The target is an HTH cro/C1-type domain-containing protein from Bacteria, a member of a helical family best known for binding DNA. The binder is a minibinder of 69 residues.

Target sequence: MKKIETTDLKGFAEMMGVDYHLVLVKDQLIRKIKAECEKHQISQRKLAKRVPGLTHDRVSKIFNGQVGHMTVDKLIEILSHLDITAHITFEESEAA

Starting binder sequence: SMSGATLEEKIEFLEQAVDFHERMEANAKIAFGSEEDIERVKRIARAKLIKRAGDDPELLEALLKAIAN

No binding was measured here; the structures and every effect on affinity are computed by models. The target site combines helix residues (D8, L9, F12, A13, M16, Y20, V23, K26, D27, I30 and N64) with loop residues (M1 to E5, G17, V18, and G65 to H69). Much of it is nonpolar, notably L9, F12, M16, V18 and V23, with charges at its margins, such as K2, K3, D8, K26 and D27. The starting binder has no reliably predicted pose on this site, so its own contacts cannot be read. It serves as the first baseline, and each variant is compared with the best design so far.

The E12W, K29Q variant's predicted affinity probably stays level with the baseline. Both positions lie in the binder's helix 1. E12W exchanges an acidic side chain for a large aromatic one, and K29Q removes a positive charge while keeping a polar group. Neither the old nor the new residues have a dependable placement against the target, so the contacts cannot say whether each mutation is neutral or whether two effects cancel. The baseline is unchanged.

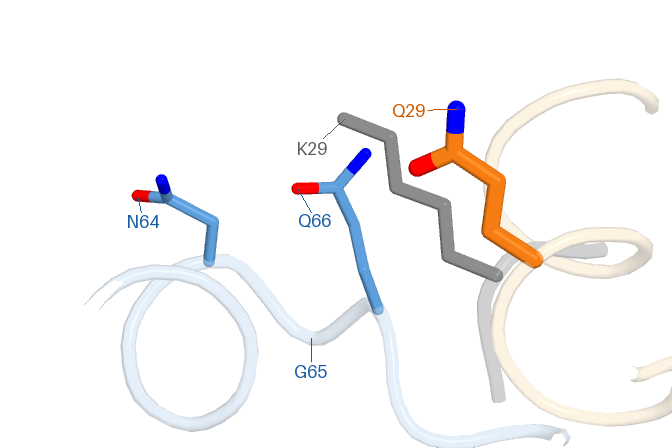
K29Q in close-up, with the old binder side chain in gray, the new one in orange and the target's N64, G65 and Q66 in blue. In every panel, a dashed line is a polar contact in that particular model; the text goes by what most predictions agree on, which may be fewer bonds.

With N27Q, F32K, I38T and R52K, this binder is predicted to bind the target more loosely than the baseline. N27 is in helix 1, F32 in the loop that follows, and I38 and R52 in helix 2. Two of the mutations replace nonpolar side chains with polar ones: F32K puts a charge where an aromatic ring was, and I38T shortens a greasy side chain and adds a hydroxyl. That loss of nonpolar surface may explain the drop, but no trustworthy contacts exist before or after to confirm it, and the four changes cannot be separated here. The baseline stays.

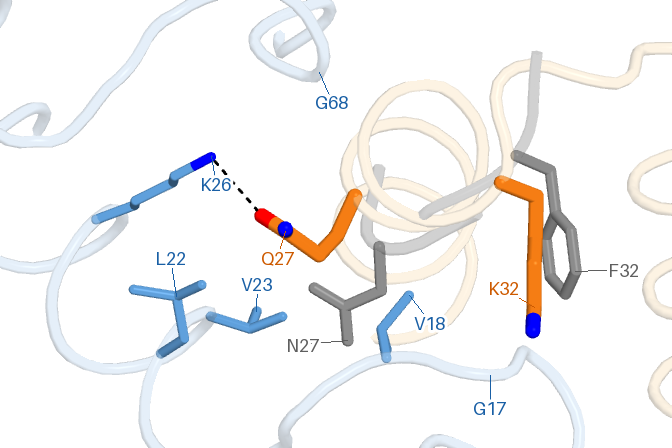
N27Q and F32K, with the old binder laid onto the new pose, near the target's G17, V18, L22, V23, K26 and G68.

Relative to the baseline, R52K is predicted to bind about the same. This variant isolates one of the four previous mutations, in helix 2. Lysine keeps arginine's positive charge, which is a likely reason for the small effect, although neither side chain is placed reliably on the target. The result also suggests that R52K alone does not account for the weaker prediction of the four-mutation variant. The baseline is not replaced.

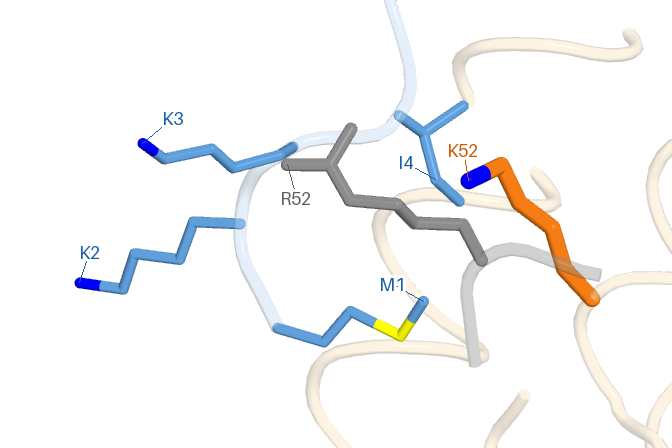
R52K in close-up, with the target's M1, K2, K3 and I4.

The R23Y variant's affinity is predicted to sink below the baseline. R23 sits in the second half of helix 1, and the mutation trades a long, positively charged side chain for an aromatic ring with a hydroxyl. With no dependable contacts for either residue, the structures do not explain the loss. Arginine remains in the baseline.

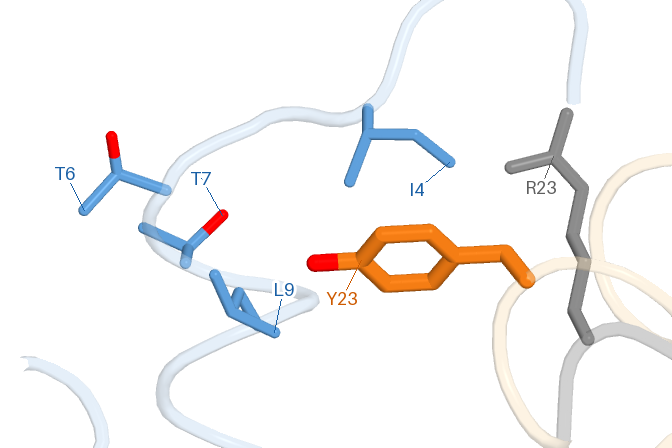
R23Y in close-up, with the target's I4, T6, T7 and L9.

With K29R, A31Q, G33Q and V41E, this binder is predicted to bind the target more loosely. K29 and A31 are near the end of helix 1, G33 is in the loop after it, and V41 is in helix 2. K29R keeps its charge, whereas A31Q and G33Q add bulk and polarity, and V41E puts a negative charge in place of a nonpolar side chain. The last change may be costly if V41 faces the greasy part of the target, but the contacts are unresolved on both sides of the comparison, and the mutations were made together. None is carried forward.

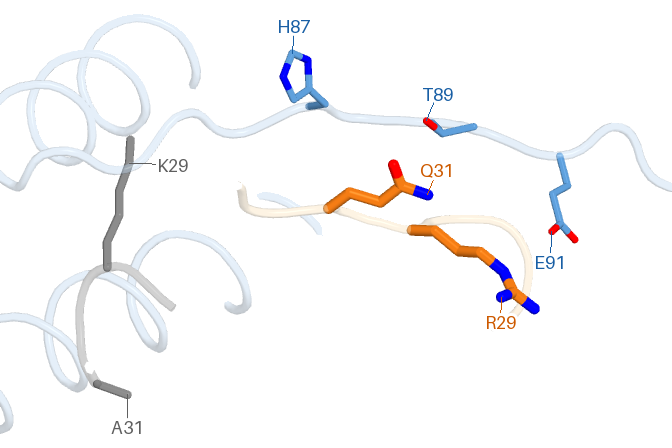
K29R and A31Q, with the old binder laid onto the new pose, near the target's H87, T89 and E91.

Relative to the baseline, R23H is predicted to bind the same. The mutation returns to position 23 of helix 1, this time with a smaller ring that is only partly charged near neutral pH. R23 has no readable contact in the baseline; H23 just grazes the target's T7. So slight a touch gives little reason to expect a change in either direction. The baseline keeps R23.

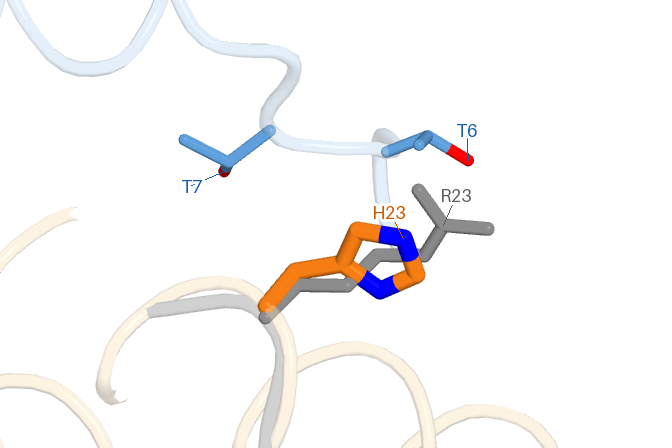
R23H in close-up, with the target's T6 and T7.

The A17K, R23K, S34A, L49F variant's predicted affinity probably falls below that of the baseline. A17K adds a positive charge to helix 1, while R23K preserves one further along it. S34A removes a hydroxyl from the loop, and L49F enlarges a nonpolar side chain in helix 2. None of the four positions has a reliable contact with the target before or after mutation, so the cause stays open, and the combination does not show which change matters. The baseline stands.

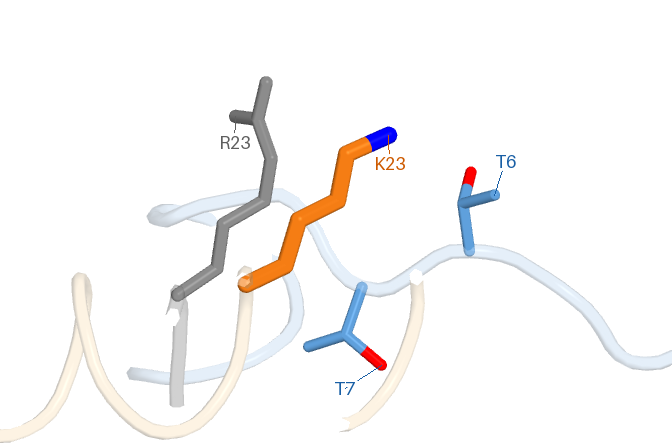
R23K in close-up, with the target's T6 and T7.

With F32R, this binder is predicted to bind the target more loosely than the baseline. Here the loop position after helix 1 is tested alone: an aromatic, nonpolar side chain becomes a long, charged one. Neither version has a placement that can be trusted, but the direction agrees with the earlier variant containing F32K. A likely reading is that a charge suits this position less well than a nonpolar ring. F32 is retained.

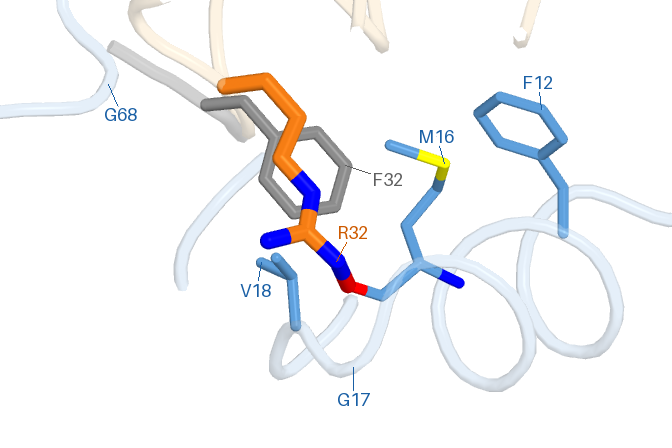
F32R in close-up, with the target's F12, M16, G17, V18 and G68.

Relative to the baseline, M2F, M24A, A28G and K48Y together are predicted to bind worse. M2 lies in the loop at the start of the chain, M24 and A28 in helix 1, and K48 in helix 2. M2F adds an aromatic ring, M24A cuts a long nonpolar side chain to a methyl group, A28G removes a methyl group, and K48Y replaces a charge with a ring. Glycine tends to loosen helices, so A28G is one possible source of the loss, but the contacts are unresolved throughout. The baseline is unchanged.

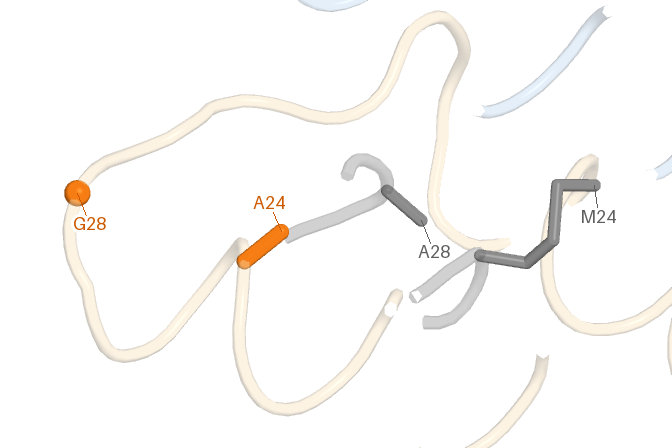
M24A and A28G, with the old binder laid onto the new pose and no target residue close enough to be drawn.

The E9M, K29H, G33T, I38T variant's affinity is predicted to sink below the baseline. E9M replaces an acid with a nonpolar side chain early in helix 1, and K29H gives up most of a positive charge near that helix's end. G33T adds a branched side chain to the loop, and I38T makes helix 2 less greasy. I38T has now appeared in two weaker combinations, which raises suspicion without isolating it. No contacts are dependable enough to settle the matter, and the baseline remains.

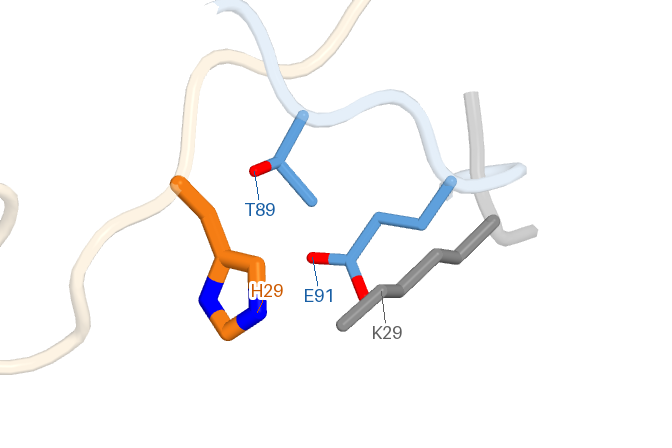
K29H, with the old binder laid onto the new pose, near the target's T89 and E91.

With A31D and R40Y, this binder is predicted to bind the target more loosely. A31D puts a negative charge on a small nonpolar position near the end of helix 1; R40Y removes a positive charge from helix 2 and adds a ring. Either could be unfavorable, but neither position has a readable contact in the old or new model. Both mutations are dropped.

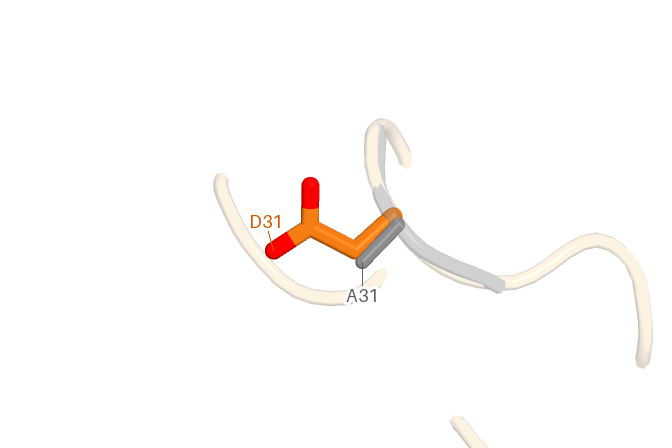
A31D, with the old binder laid onto the new pose and no target residue close enough to be drawn.

Relative to the baseline, K29E and A31S together are predicted to bind worse. Both are near the end of helix 1. K29E reverses a charge, whereas A31S is a modest change that adds only a hydroxyl. Charge reversal is the more drastic of the two, yet without reliable contacts the loss cannot be assigned to it. The baseline keeps K29 and A31.

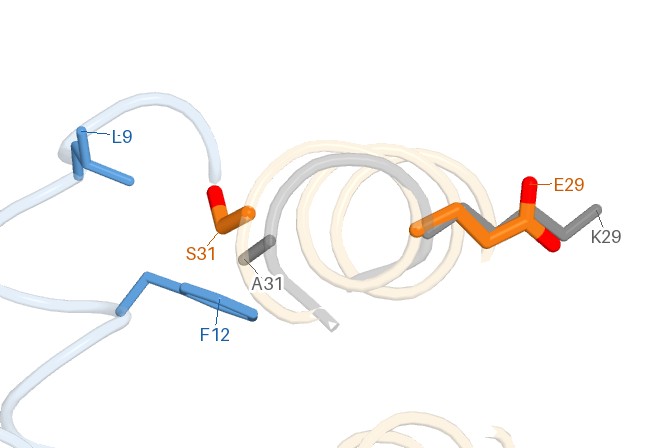
K29E and A31S, with the old binder laid onto the new pose, near the target's L9 and F12.

The M2F, M24A variant's affinity is predicted to rise far above the baseline. This is the earlier four-mutation variant without A28G and K48Y, so at least one of those two probably harms that combination. The pose is now predicted with confidence. F2, in the first loop, makes no lasting contact with the target, while A24, in helix 1, rests against the target's F12. A small side chain may let the helix sit close to that ring, though the two mutations were not tested apart. Both are carried forward in a new baseline.

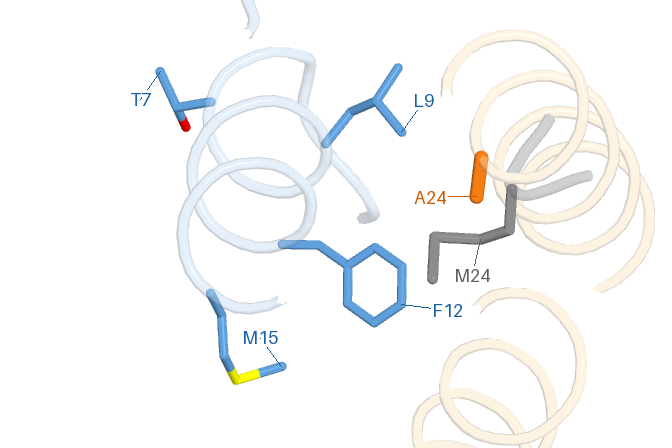
M24A in close-up, with the target's T7, L9, F12 and M15.

With I30F and A31S, this binder is predicted to bind the target far more loosely than the new baseline. In that baseline, I30, near the end of helix 1, nestles among the target's V23, K26, D27 and V67, and its backbone hydrogen-bonds to the backbone of G68. Its neighbor A31 touches the target's V18. In the variant the confident pose disappears, and these contacts with it. The larger phenylalanine may not fit where isoleucine did, but A31S changes at the same time, so the blame is shared. Neither mutation is kept.

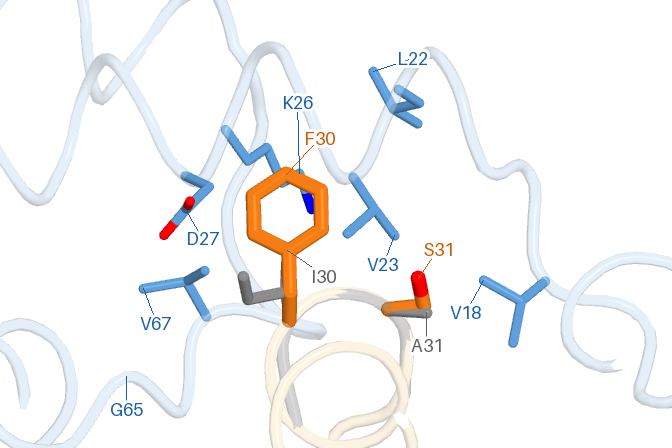
I30F and A31S, with the variant laid onto the earlier design's pose, near the target's V18, L22, V23, K26, D27, G65 and V67.

Relative to the baseline, I44A is predicted to bind better. The residue is in helix 2, where I44 contacts the target's F12 and M16. A44 contacts the same two residues with a much smaller side chain. Relief of crowding is a plausible reason, since the partners do not change, but the contact list alone does not prove it. As a single mutation, I44A can take the credit for the predicted gain, and it enters the baseline.

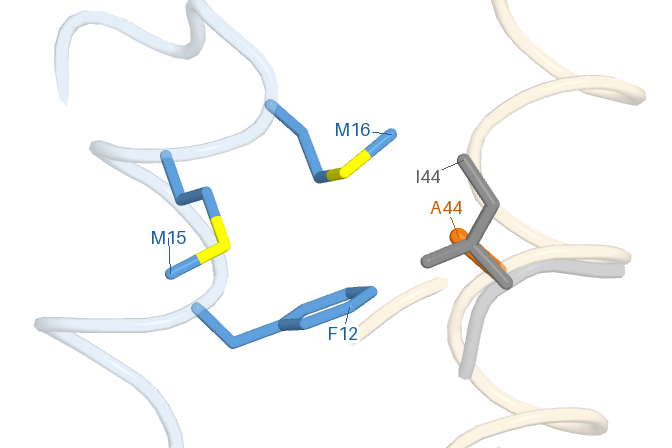
I44A in close-up, with the target's F12, M15 and M16.

The I30L, L49F variant's predicted affinity probably falls far below the baseline. The binder's I30 contacts the target's V23, K26, D27, I30 and V67 and shares a backbone-to-backbone hydrogen bond with G68. L30 keeps only V23 and D27, and the hydrogen bond is gone. In helix 2, L49 grazes the target's I4, and F49 holds no lasting contact. Elsewhere, the binder's R40 loses its contact with M16. Leucine matches isoleucine in size and polarity but has a different shape, which may matter in this contact-rich spot; L49F could also contribute. The baseline retains I30 and L49.

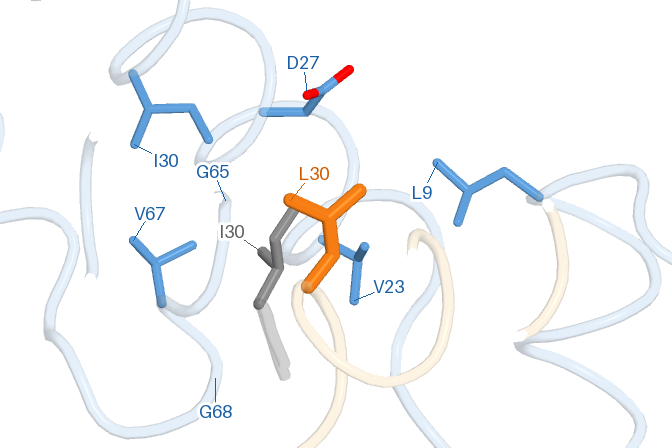
I30L in close-up, with the target's L9, V23, D27, I30, G65, V67 and G68.

With A24E and L49V, this binder is predicted to bind the target far more loosely. A24 lies against the target's F12 from helix 1, and L49 lightly meets I4 from helix 2. In the variant, neither position has a dependable contact, because the pose itself is no longer confident. Placing a charged side chain against an aromatic ring is a likely cost, while L49V trims a nonpolar side chain. The pair leaves their shares unresolved, and the baseline keeps A24 and L49.

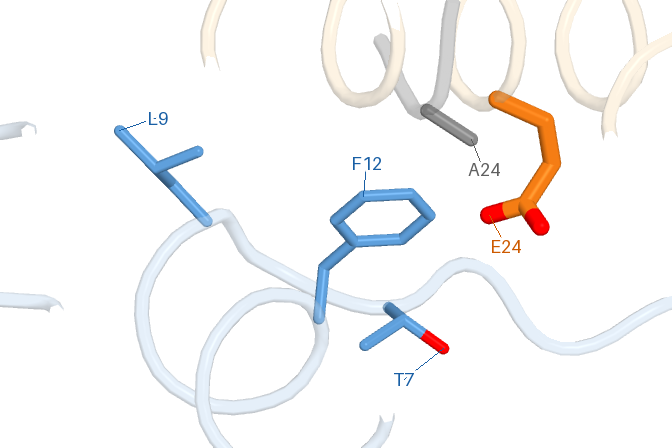
A24E in close-up, with the target's T7, L9 and F12.

Relative to the baseline, R23E, N27T, E35K and K48E together are predicted to bind better. In helix 1, E23 keeps the contact R23 had with the target's L9, and T27 adds Y20 to the contact N27 had with V23. In helix 2, K35 gives up E35's hydrogen bond to Q66, and E48 gives up K48's contact with F12. Q16 also loses a hydrogen bond to the backbone of I4. Against those losses, the binder's A5 and F13 now meet the target's M1, and L49 sits more firmly against I4. Added nonpolar contact may outweigh the lost polar ones, but no single mutation earns the credit. All four are carried forward.

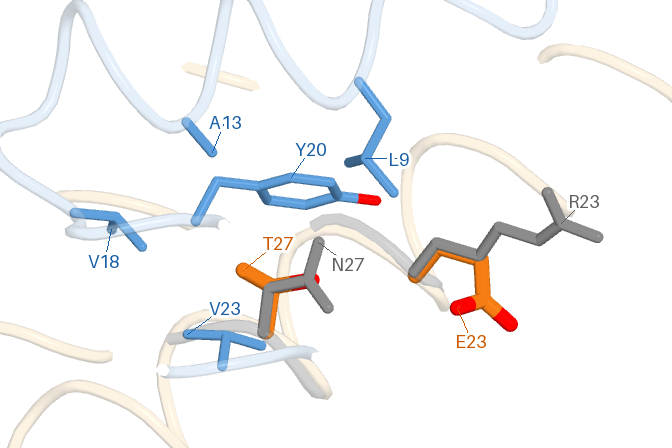
N27T and R23E in close-up, with the target's L9, A13, V18, Y20 and V23.

The Q16M variant's affinity is predicted to sink below the baseline. In helix 1, Q16 touches the target's I4, whereas M16 of the binder shifts to K3. K29 gains a hydrogen bond to the backbone of the target's N64, but A5 loses M1, and F13 loses both M1 and I4. The greasier side chain therefore comes with less nonpolar contact around it, a probable reason for the decline. Q16 stays.

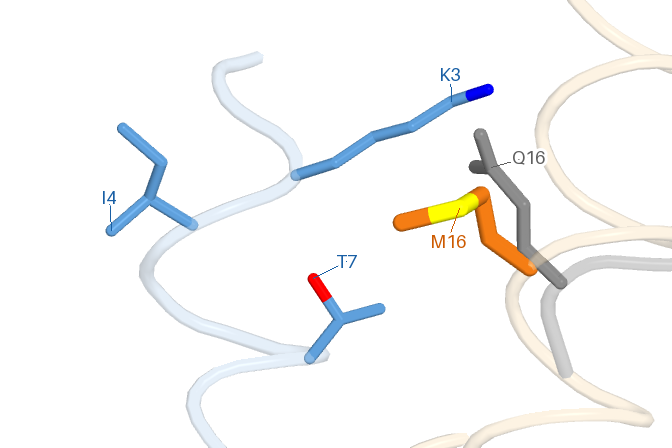
Q16M in close-up, with the target's K3, I4 and T7.

The overall best is therefore the design that carries M2F, R23E, M24A, N27T, E35K, I44A and K48E. It is predicted to bind far better than the starting binder, through a confidently modeled interface.

Final binder sequence: SFSGATLEEKIEFLEQAVDFHEEAEATAKIAFGSKEDIERVKRAARAELIKRAGDDPELLEALLKAIAN

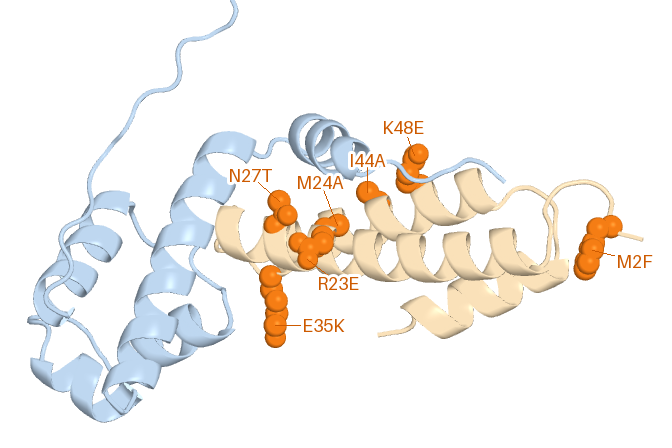
The whole final complex, with the target in pale blue, the binder in pale orange and the side chains that differ from the start as orange spheres.

For this target, the predictions favor a binder that covers the nonpolar helix surface closely and meets the neighboring loops with well-placed backbone. Around the target's F12 and M16, small or modest nonpolar side chains appear to suit best: A24, A44 and A45 contact F12, and V41 and A44 reach both residues. The predicted gain from I44A is the clearest support, because that mutation was tested alone. The benefit of M24A is less certain, since it arrived with M2F, and the loss with A24E is shared with L49V.

Position 30 carries much of the interface. Isoleucine there meets V23, K26, D27, I30 and V67 of the target and supports a backbone hydrogen bond with G68. Variants with phenylalanine or leucine are both predicted to be far weaker, although each includes a second mutation. Next to it, A31 contacts V18, and every variant that replaces it with a polar or charged residue is predicted to be weaker, always in combination. F32 also contacts V18; an aromatic side chain is favored there, and arginine tested alone is not. The backbones of K29 and G33 add hydrogen bonds to V67, G68 and H69.

At the other end of the site, A5, F13, F20, L49 and L59 offer nonpolar surface to residues among M1, I4, D8, L9 and F12. Q16 is worth keeping, since methionine appears to disturb the neighboring contacts. A positive charge suits position 52, where R52 forms a salt bridge with D8 and also bonds with K2 and K3; lysine looked equivalent, but only before a confident pose existed. R40 similarly contacts M16 and hydrogen-bonds to its backbone. Position 23 is harder to read: tyrosine alone is unfavorable, histidine neutral, and glutamate acceptable within a better combination.

What the predictions advise against is charge facing F12 or V18, extra bulk in tight nonpolar spots, and a change of shape at position 30, though only some of these were tested in isolation. They also caution that a greasier side chain is not automatically better when it displaces contacts already in place.